Student: The target is ribonuclease H from Zymomonas mobilis: MPDSSTQDKIVMIATDGACKGNPGFGGWGALLRYQGHEKAISGSENPTTNNRMELQAVIEALSCLKKPCQIELSTDSKYVMDGLTRWIHGWQKNGWLTAAKKPVKNADLWKQLLALTRQHDIAWKWVKGHAGHPDNERADQLASDAAIALMQQEKA

The starting binder is a nanobody, numbered sequentially along its chain: EVQLVESGGGLVQPGGSLRLSCAASGFEFKESWMSWVRQAPGKGLEWVATISKKGFRKDYVDSVKGRFTISRDNAKKSLYLQMNSLRAEDTAVYYCAKVNLFNNRVTILYRGQGTLVTVSS

Structure prediction before any mutation:
């Protein structure tokens, strides 16, 4: 049976990143929910990549939390999920280098993310994009809107 | 070297209780999610319970909810399973495991040798 008091104490986070071009105008978005309250955050950057914005969204969402939390974090980013589940342990052991002994792409953001993940109990959830996950659809809209807004501002 | 050493198993009558312990070494215990898994005679591994690294989240298989309690002591690098109201179907070798939780699926990274729990009259 599900424990409803445990679910009420979970911070629910949905994140998404967007980028027009690679590199290009990027945006990130996150939606945080806790006990019926919600907070939406977003930001933008140019030039950037989609993968950097996906990482930035998670970093910024976790950075909003002022104390250790139980978290369920959903993302549709295969890049973020592969990094957390497959790659990051090897990178920590080899000093953040590729097989060719070059710096891992986005190591700056991966290191920030790792430090934040040590502060919390996070259950990671991969969600299929555009599959009816309302919070992830909202996070996607936040990210897309931020990228478009920056692009319009700079074209003016 | 990762080591997980289970203890506390034994023979108990139905309705009885046992407390399993697991001593961990060779990894950052306080940064690891941990599980108990079990293997009944002639069967595959069954997930029993998982505890998050800070203990904020505890998940159980439906058949043990209300009877089993997972806990940890990060200072002592120890994982525990309190088993109450034991039933014959709880008979199994119980393993302590270092795990990842991803998409609500537990993946075993390391497990110990196990401790036998036999529930029989």
């Amino acid at each position: 049976m599900p424990d409803s008091s445990t679910q009420d104490k979970i911070v629910m986070i949905a994140t998404d990143g967007a980028c027009k071009g690679n590199p290009g105008f990027g945006g990130w978005g996150a939606l945080l929910r806790y006990q019926g309250h919600e907070k939406a955050i977003s930001g933008s950057e140019n030039p950037t990549t989609n993968n950097r914005m996906e990482l930035q969204a998670v970093i910024e969402a976790l950075s909003c939390l002022k104390k250790p939390c139980q978290i369920e974090l959903s993302t549709d980013s295969k890049y973020v999920m592969d990094g957390l589940t497959r790659w990051i342990h090897g990178w920590q052991k080899n000093g953040w280098l590729t097989a060719a002994k070059k710096p891992v792409k986005n190591a700056d953001l991966w290191k920030q993310l790792l430090a934040l993940t040590r502060q919390h109990d996070i259950a990671w959830k991969w969600v299929k994009g555009h599959a009816g996950h309302p919070d992830n659809e909202r996070a996607d809209q936040l990210a897309s809107d931020a990228a478009i807004a920056l692009m319009q501002q700079e074209k003016a | 070297e990762v080591q997980l050493v289970e203890s506390g198993g034994g023979l108990v009558q139905p309705g009885g209780s046992l407390r399993l312990s697991c001593a961990a070494s060779g990894f950052e215990f306080k940064e690891s999610w941990m599980s108990w898994v079990r293997q009944a005679p002639g069967k595959g591994l069954e997930w029993v319970a998982t505890i998050s690294k800070k203990g904020f989240r505890k998940d159980y298989v439906d058949s043990v909810k209300g009877r089993f309690t997972i806990s940890r002591d990060n200072a002592k690098k120890s994982l525990y399973l309190q088993m109450n109201s034991l039933r014959a179907e709880d008979t199994a070798v119980y393993y302590c495991a270092k795990v990842n939780l991803f998409n609500n699926r537990v993946t075993i990274l390391y497990r110990g040798q196990g401790t036998l729990v036999t529930v029989s009259s």

Where does it sit?

Tutor: Every structure and binding effect here is computed, not measured. The binder covers target strand D121 to W126 and the helices around T85 and R118. In CDR1, E28 and E31 form salt bridges with target R118. CDR2 gathers around target D121, while CDR3 reaches the strand's far end.

Student: Does the W33→V + F56→L + F102→L variant lose affinity?

Tutor: Yes, predicted affinity falls far below the reference, the best design so far. W33 lies against target I122, F56 against P68 to Q70 and D121, and F102 against M81, T85 and W126. The variant has no reliable pose, perhaps because smaller side chains bury too little surface.

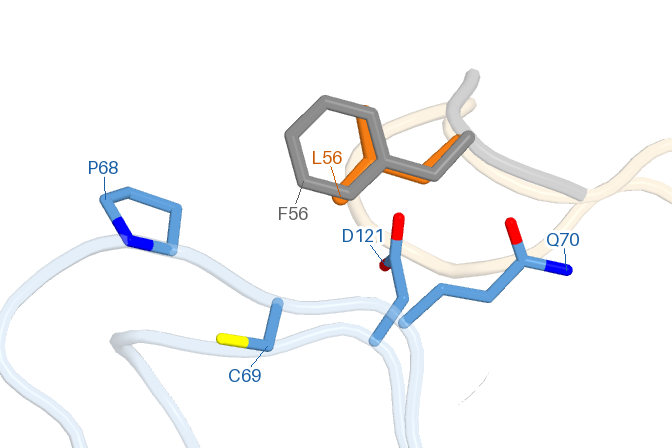
F56→L beside target P68, C69, Q70 and D121, with the old side chain gray, the new one orange and target residues blue. The close-ups each come from a single predicted structure, whose polar contacts are dashed; the discussion ignores those that don't recur across predictions.

Student: Imagine a version differing only by E28→W + N103→F. How would it compare?

Tutor: Its predicted affinity is far lower. E28 pairs with target R118, and N103 hydrogen-bonds to the backbone of target W124 and W126. The rings remove a charge and a side-chain amide, but without a dependable pose, neither loss can be singled out.

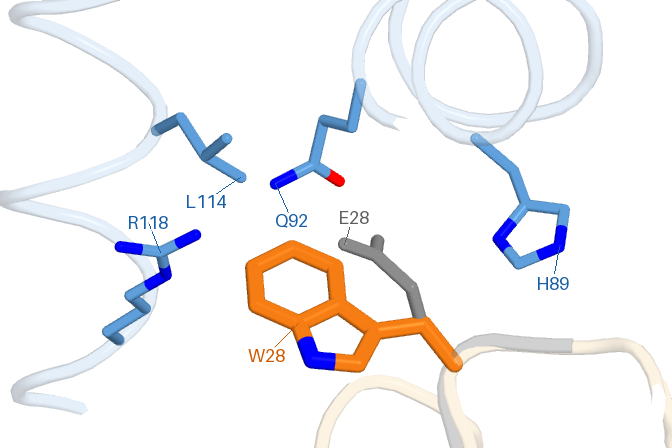
E28→W near target H89, Q92, L114 and R118, with the old binder laid onto the new pose.

Student: Is it correct that F56→W + F102→V outperforms the reference?

Tutor: Yes, it is predicted to, and becomes the reference. W56 keeps target P68, C69 and D121, trading Q70 for P2. V102 retains only target M81, and binder K53 stops leaning on R118. The broader ring may compensate, though the changes are not separated.

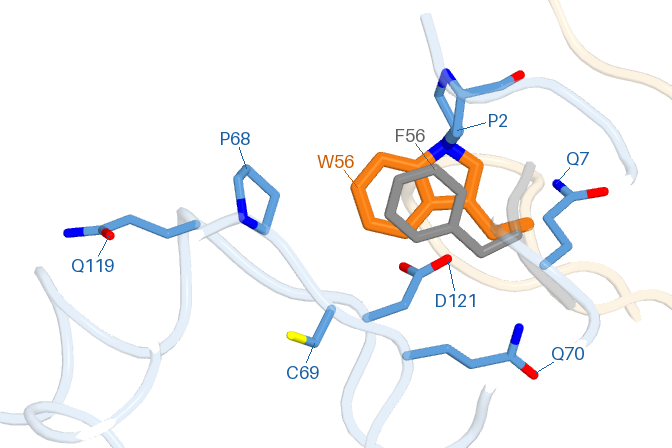
F56→W among target P2, P68, C69, Q70 and D121.

Student: Which direction does affinity move with N100→F + L109→Y?

Tutor: Predicted affinity stays about level, so the reference stands. F100 gives up a hydrogen bond to target T85's backbone and nestles against L84, T85 and W124. Y109 bonds to that backbone, where leucine makes no lasting contact. Losing binder E28's salt bridge may offset these gains.

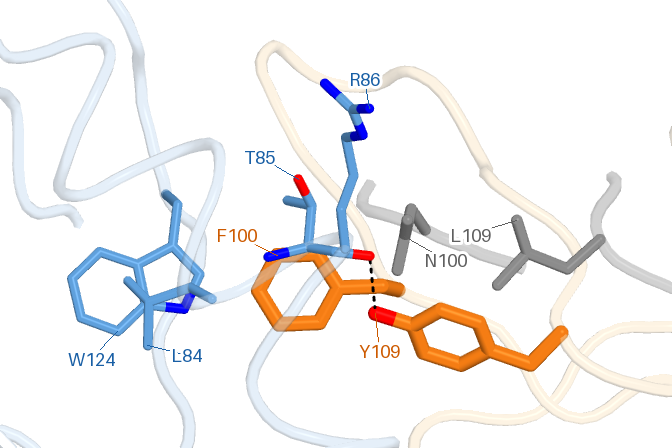
N100→F + L109→Y beside target L84, T85, R86 and W124.

Student: My colleague thinks E28→T + W56→F binds more poorly. Is that true?

Tutor: Yes, the predictions agree. Neutral T28 cannot form the salt bridge to target R118. F56 regains target Q70 but drops P2, and binder V102 leaves M81. The missing charge, the smaller ring or both could matter.

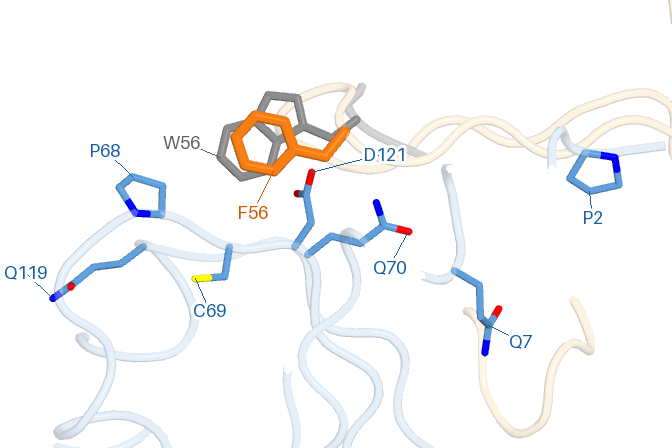
W56→F among target P2, P68, C69, Q70 and D121.

Student: Does E31→D + V106→P lose affinity?

Tutor: Yes, computed affinity drops. D31 still pairs with target R118, but binder E28 no longer does. Position 106 has no stable contact either way. The shorter acid may disturb the shared pairing, or proline may strain CDR3.

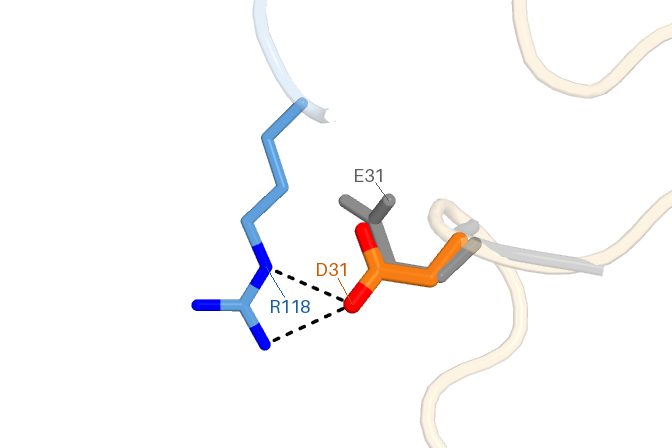
E31→D beside target R118.

Student: Suppose we make only K54→T + R57→F. How does that compare?

Tutor: Predicted affinity is lower. K54 bonds to target R118's backbone and lies along Q119 to D121; T54 bonds to Q70 and D121. R57 grazes the target near E72, while F57 finds no steady partner. The binder shifts and loses E28's salt bridge, which may contribute.

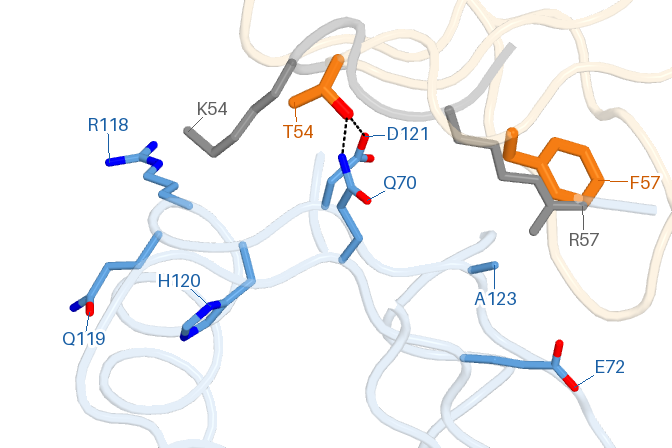
K54→T + R57→F near target Q70, E72, R118 and D121.

Student: Would you say L101→Y + L109→Y outperforms the reference?

Tutor: Yes, modelled binding improves, and both changes carry forward. Y101 rests on target A123, which leucine only brushes. Y109 bonds to target T85's backbone as binder N100 gives up that bond. Tyrosine's reach and hydroxyl plausibly suit these spots.

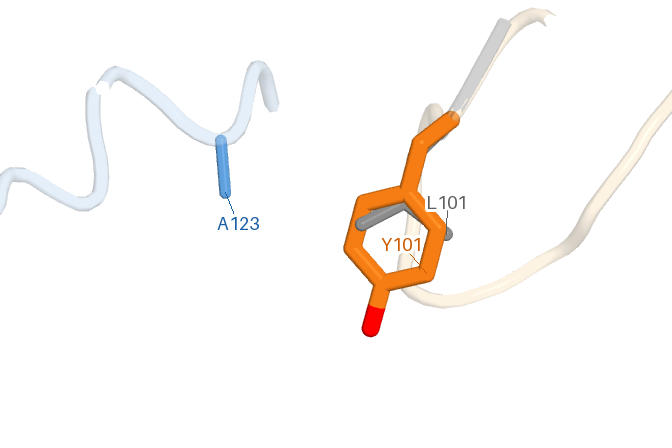
L101→Y beside target A123.

Student: Which way does affinity go with S52→H + K54→A + N103→V?

Tutor: Sharply downward, in the prediction. S52 and K54 hold target D121, and N103 bonds to target W124 and W126. No trustworthy pose remains, possibly because both ends of that strand lose polar side chains to pair with.

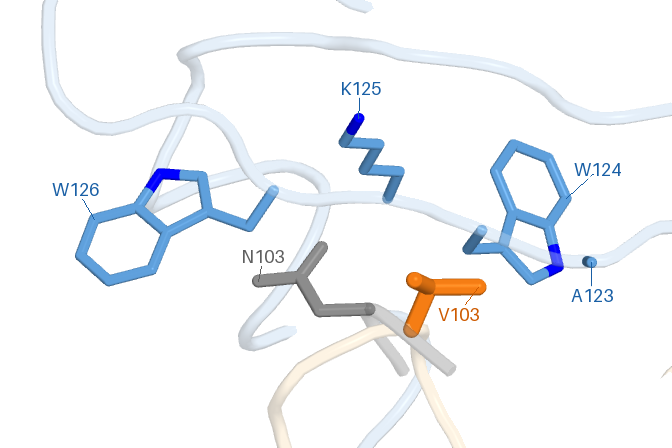
N103→V beside target A123, W124, K125 and W126.

Student: Is my colleague right that R57→K + D59→F + Y101→W binds more poorly?

Tutor: Yes, predicted binding is much weaker. K57 exchanges a salt bridge with target E72 for contacts with Q70 and I71. F59 loses a faint touch on the target's N-terminus, and W101 leaves target A123, merely skimming W124. Binder K53 also loses its backbone bond to target D121, so the cost may be shared.

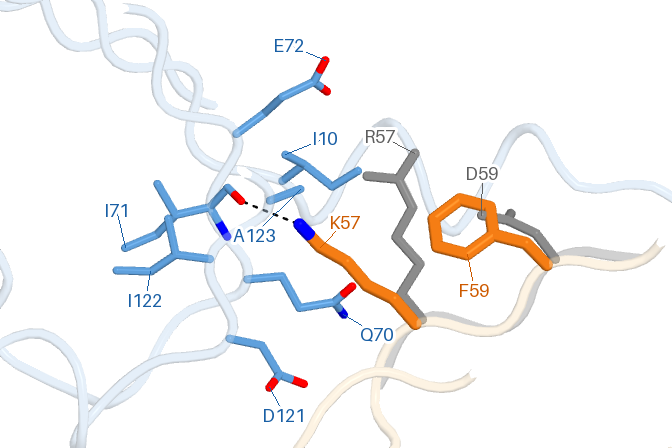
R57→K + D59→F near target Q70, I71, E72 and D121.

Student: Does E28→T + N100→F + Y109→L lose affinity?

Tutor: Yes, the computed loss is large. F100 spreads from target T85 onto L84 and W124, but T28 drops the salt bridge, and L109 trades its hydrogen bond for contact with target H89. Binder K53 and W56 lose backbone bonds to target D121, suggesting a looser CDR2.

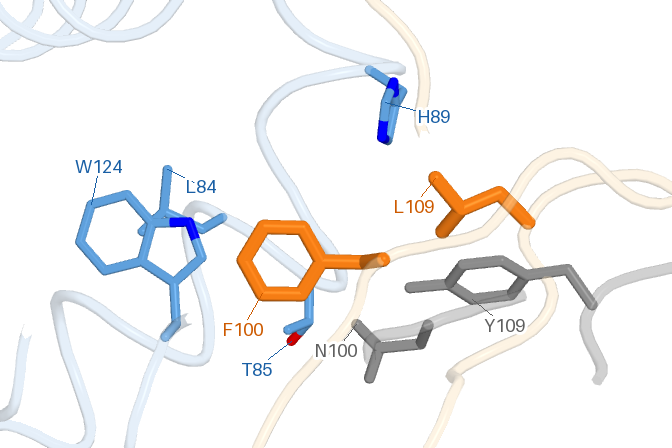
N100→F + Y109→L beside target L84, T85, H89 and W124.

Student: Imagine E28→T + G55→S + Y109→L instead. How would it compare?

Tutor: Modelled affinity is far lower. T28 and L109 let go of target R118 and T85, while S55, like glycine, only grazes D121. Binder K54 also loses contacts, perhaps because serine distorts a turn that glycine accommodates.

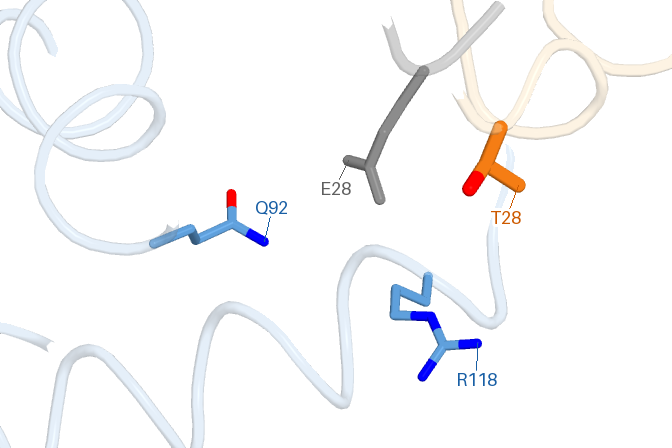
E28→T near target Q92 and R118.

Student: Is it correct that E28→T + W56→F + Y109→L outperforms the reference?

Tutor: No, it is predicted to underperform. The links to target R118 and T85 vanish again. F56 makes the same contacts as W56 here, so they reveal no cost for the smaller ring.

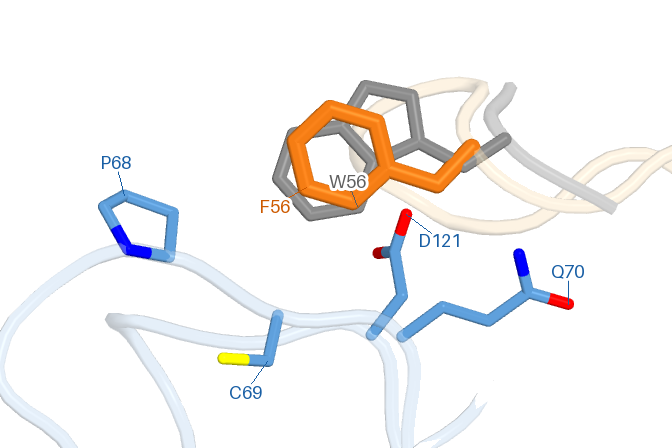
W56→F beside target P68, C69, Q70 and D121.

Student: Where does affinity move with E31→D + N100→F + Y109→L?

Tutor: Predicted affinity falls steeply. D31 keeps target R118, but binder E28 loses it, and binder K30 brings a like charge close. F100, like asparagine, touches only target T85, and L109 loses its bond there. Repulsion and lost bonds may add up.

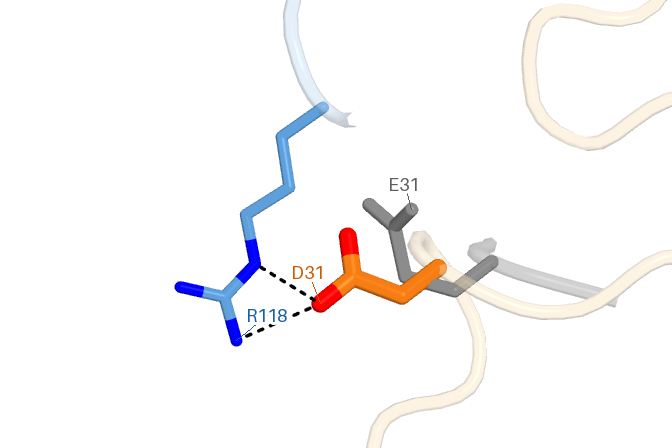
E31→D beside target R118.

Student: My colleague expects E28→T + E31→D to bind more poorly. Do you agree?

Tutor: Yes, computed binding is far weaker. Neither position now holds target R118. The binder shifts, and its S52, K53 and K54 each lose a hydrogen bond. New bonds to target S5 and D121 apparently do not compensate.

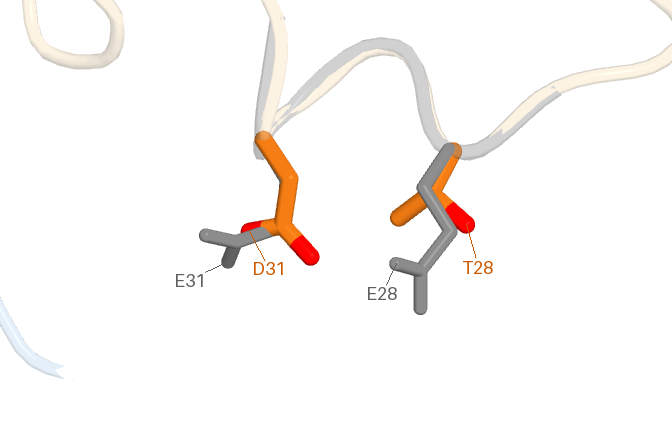
E28→T + E31→D, with the old binder laid onto the new pose and no target residue close enough to draw.

Student: Does E31→D + V99→T + N100→F lose affinity?

Tutor: No, it gains predicted affinity and becomes the reference. F100 extends from target T85 to L84 and W124; position 99 has no lasting contact either way. The binder shifts, giving up both salt bridges to target R118, while W33 gains target D121 and I122, and W56 reaches target I10. This aromatic packing may outweigh the lost pairing, though no single change can take the credit.

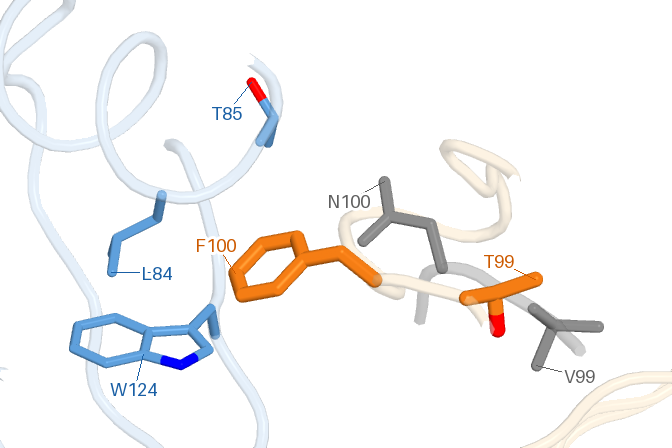
V99→T + N100→F near target L84, T85 and W124.

Student: Which design is best overall?

Tutor: That one, predicted to bind far better than the start, with a confidently modelled interface. It carries E31→D + F56→W + V99→T + N100→F + L101→Y + F102→V + L109→Y: EVQLVESGGGLVQPGGSLRLSCAASGFEFKDSWMSWVRQAPGKGLEWVATISKKGWRKDYVDSVKGRFTISRDNAKKSLYLQMNSLRAEDTAVYYCAKTFYVNNRVTIYYRGQGTLVTVSS

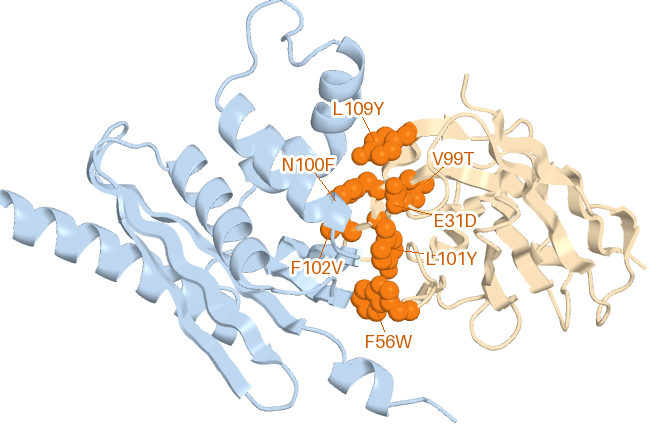
The final complex, with the target pale blue, the binder pale orange and side chains that differ from the start as orange spheres.

Student: So what does this target want from a binder?

Tutor: The predictions favor hydrogen bonds at both ends of its strand: binder W33, W56 and the backbones of K53 and K54 to target D121, and binder N103's amide to target W126. Around these, they favor aromatics: W56 against target I10, Q70 and I71, F100 against target L84, T85 and W124, and Y109 and Y110 offering rings and hydroxyls near target H89. Valine suffices at binder position 102.

They disfavor shrinking binder positions 33, 56 and 102 together, and every variant that replaces K54 or N103, or returns Y109 to leucine, fares worse, though always alongside other changes. The same holds for replacing E28, yet the best design does without its salt bridge, so giving up target R118 seems affordable only with added packing elsewhere.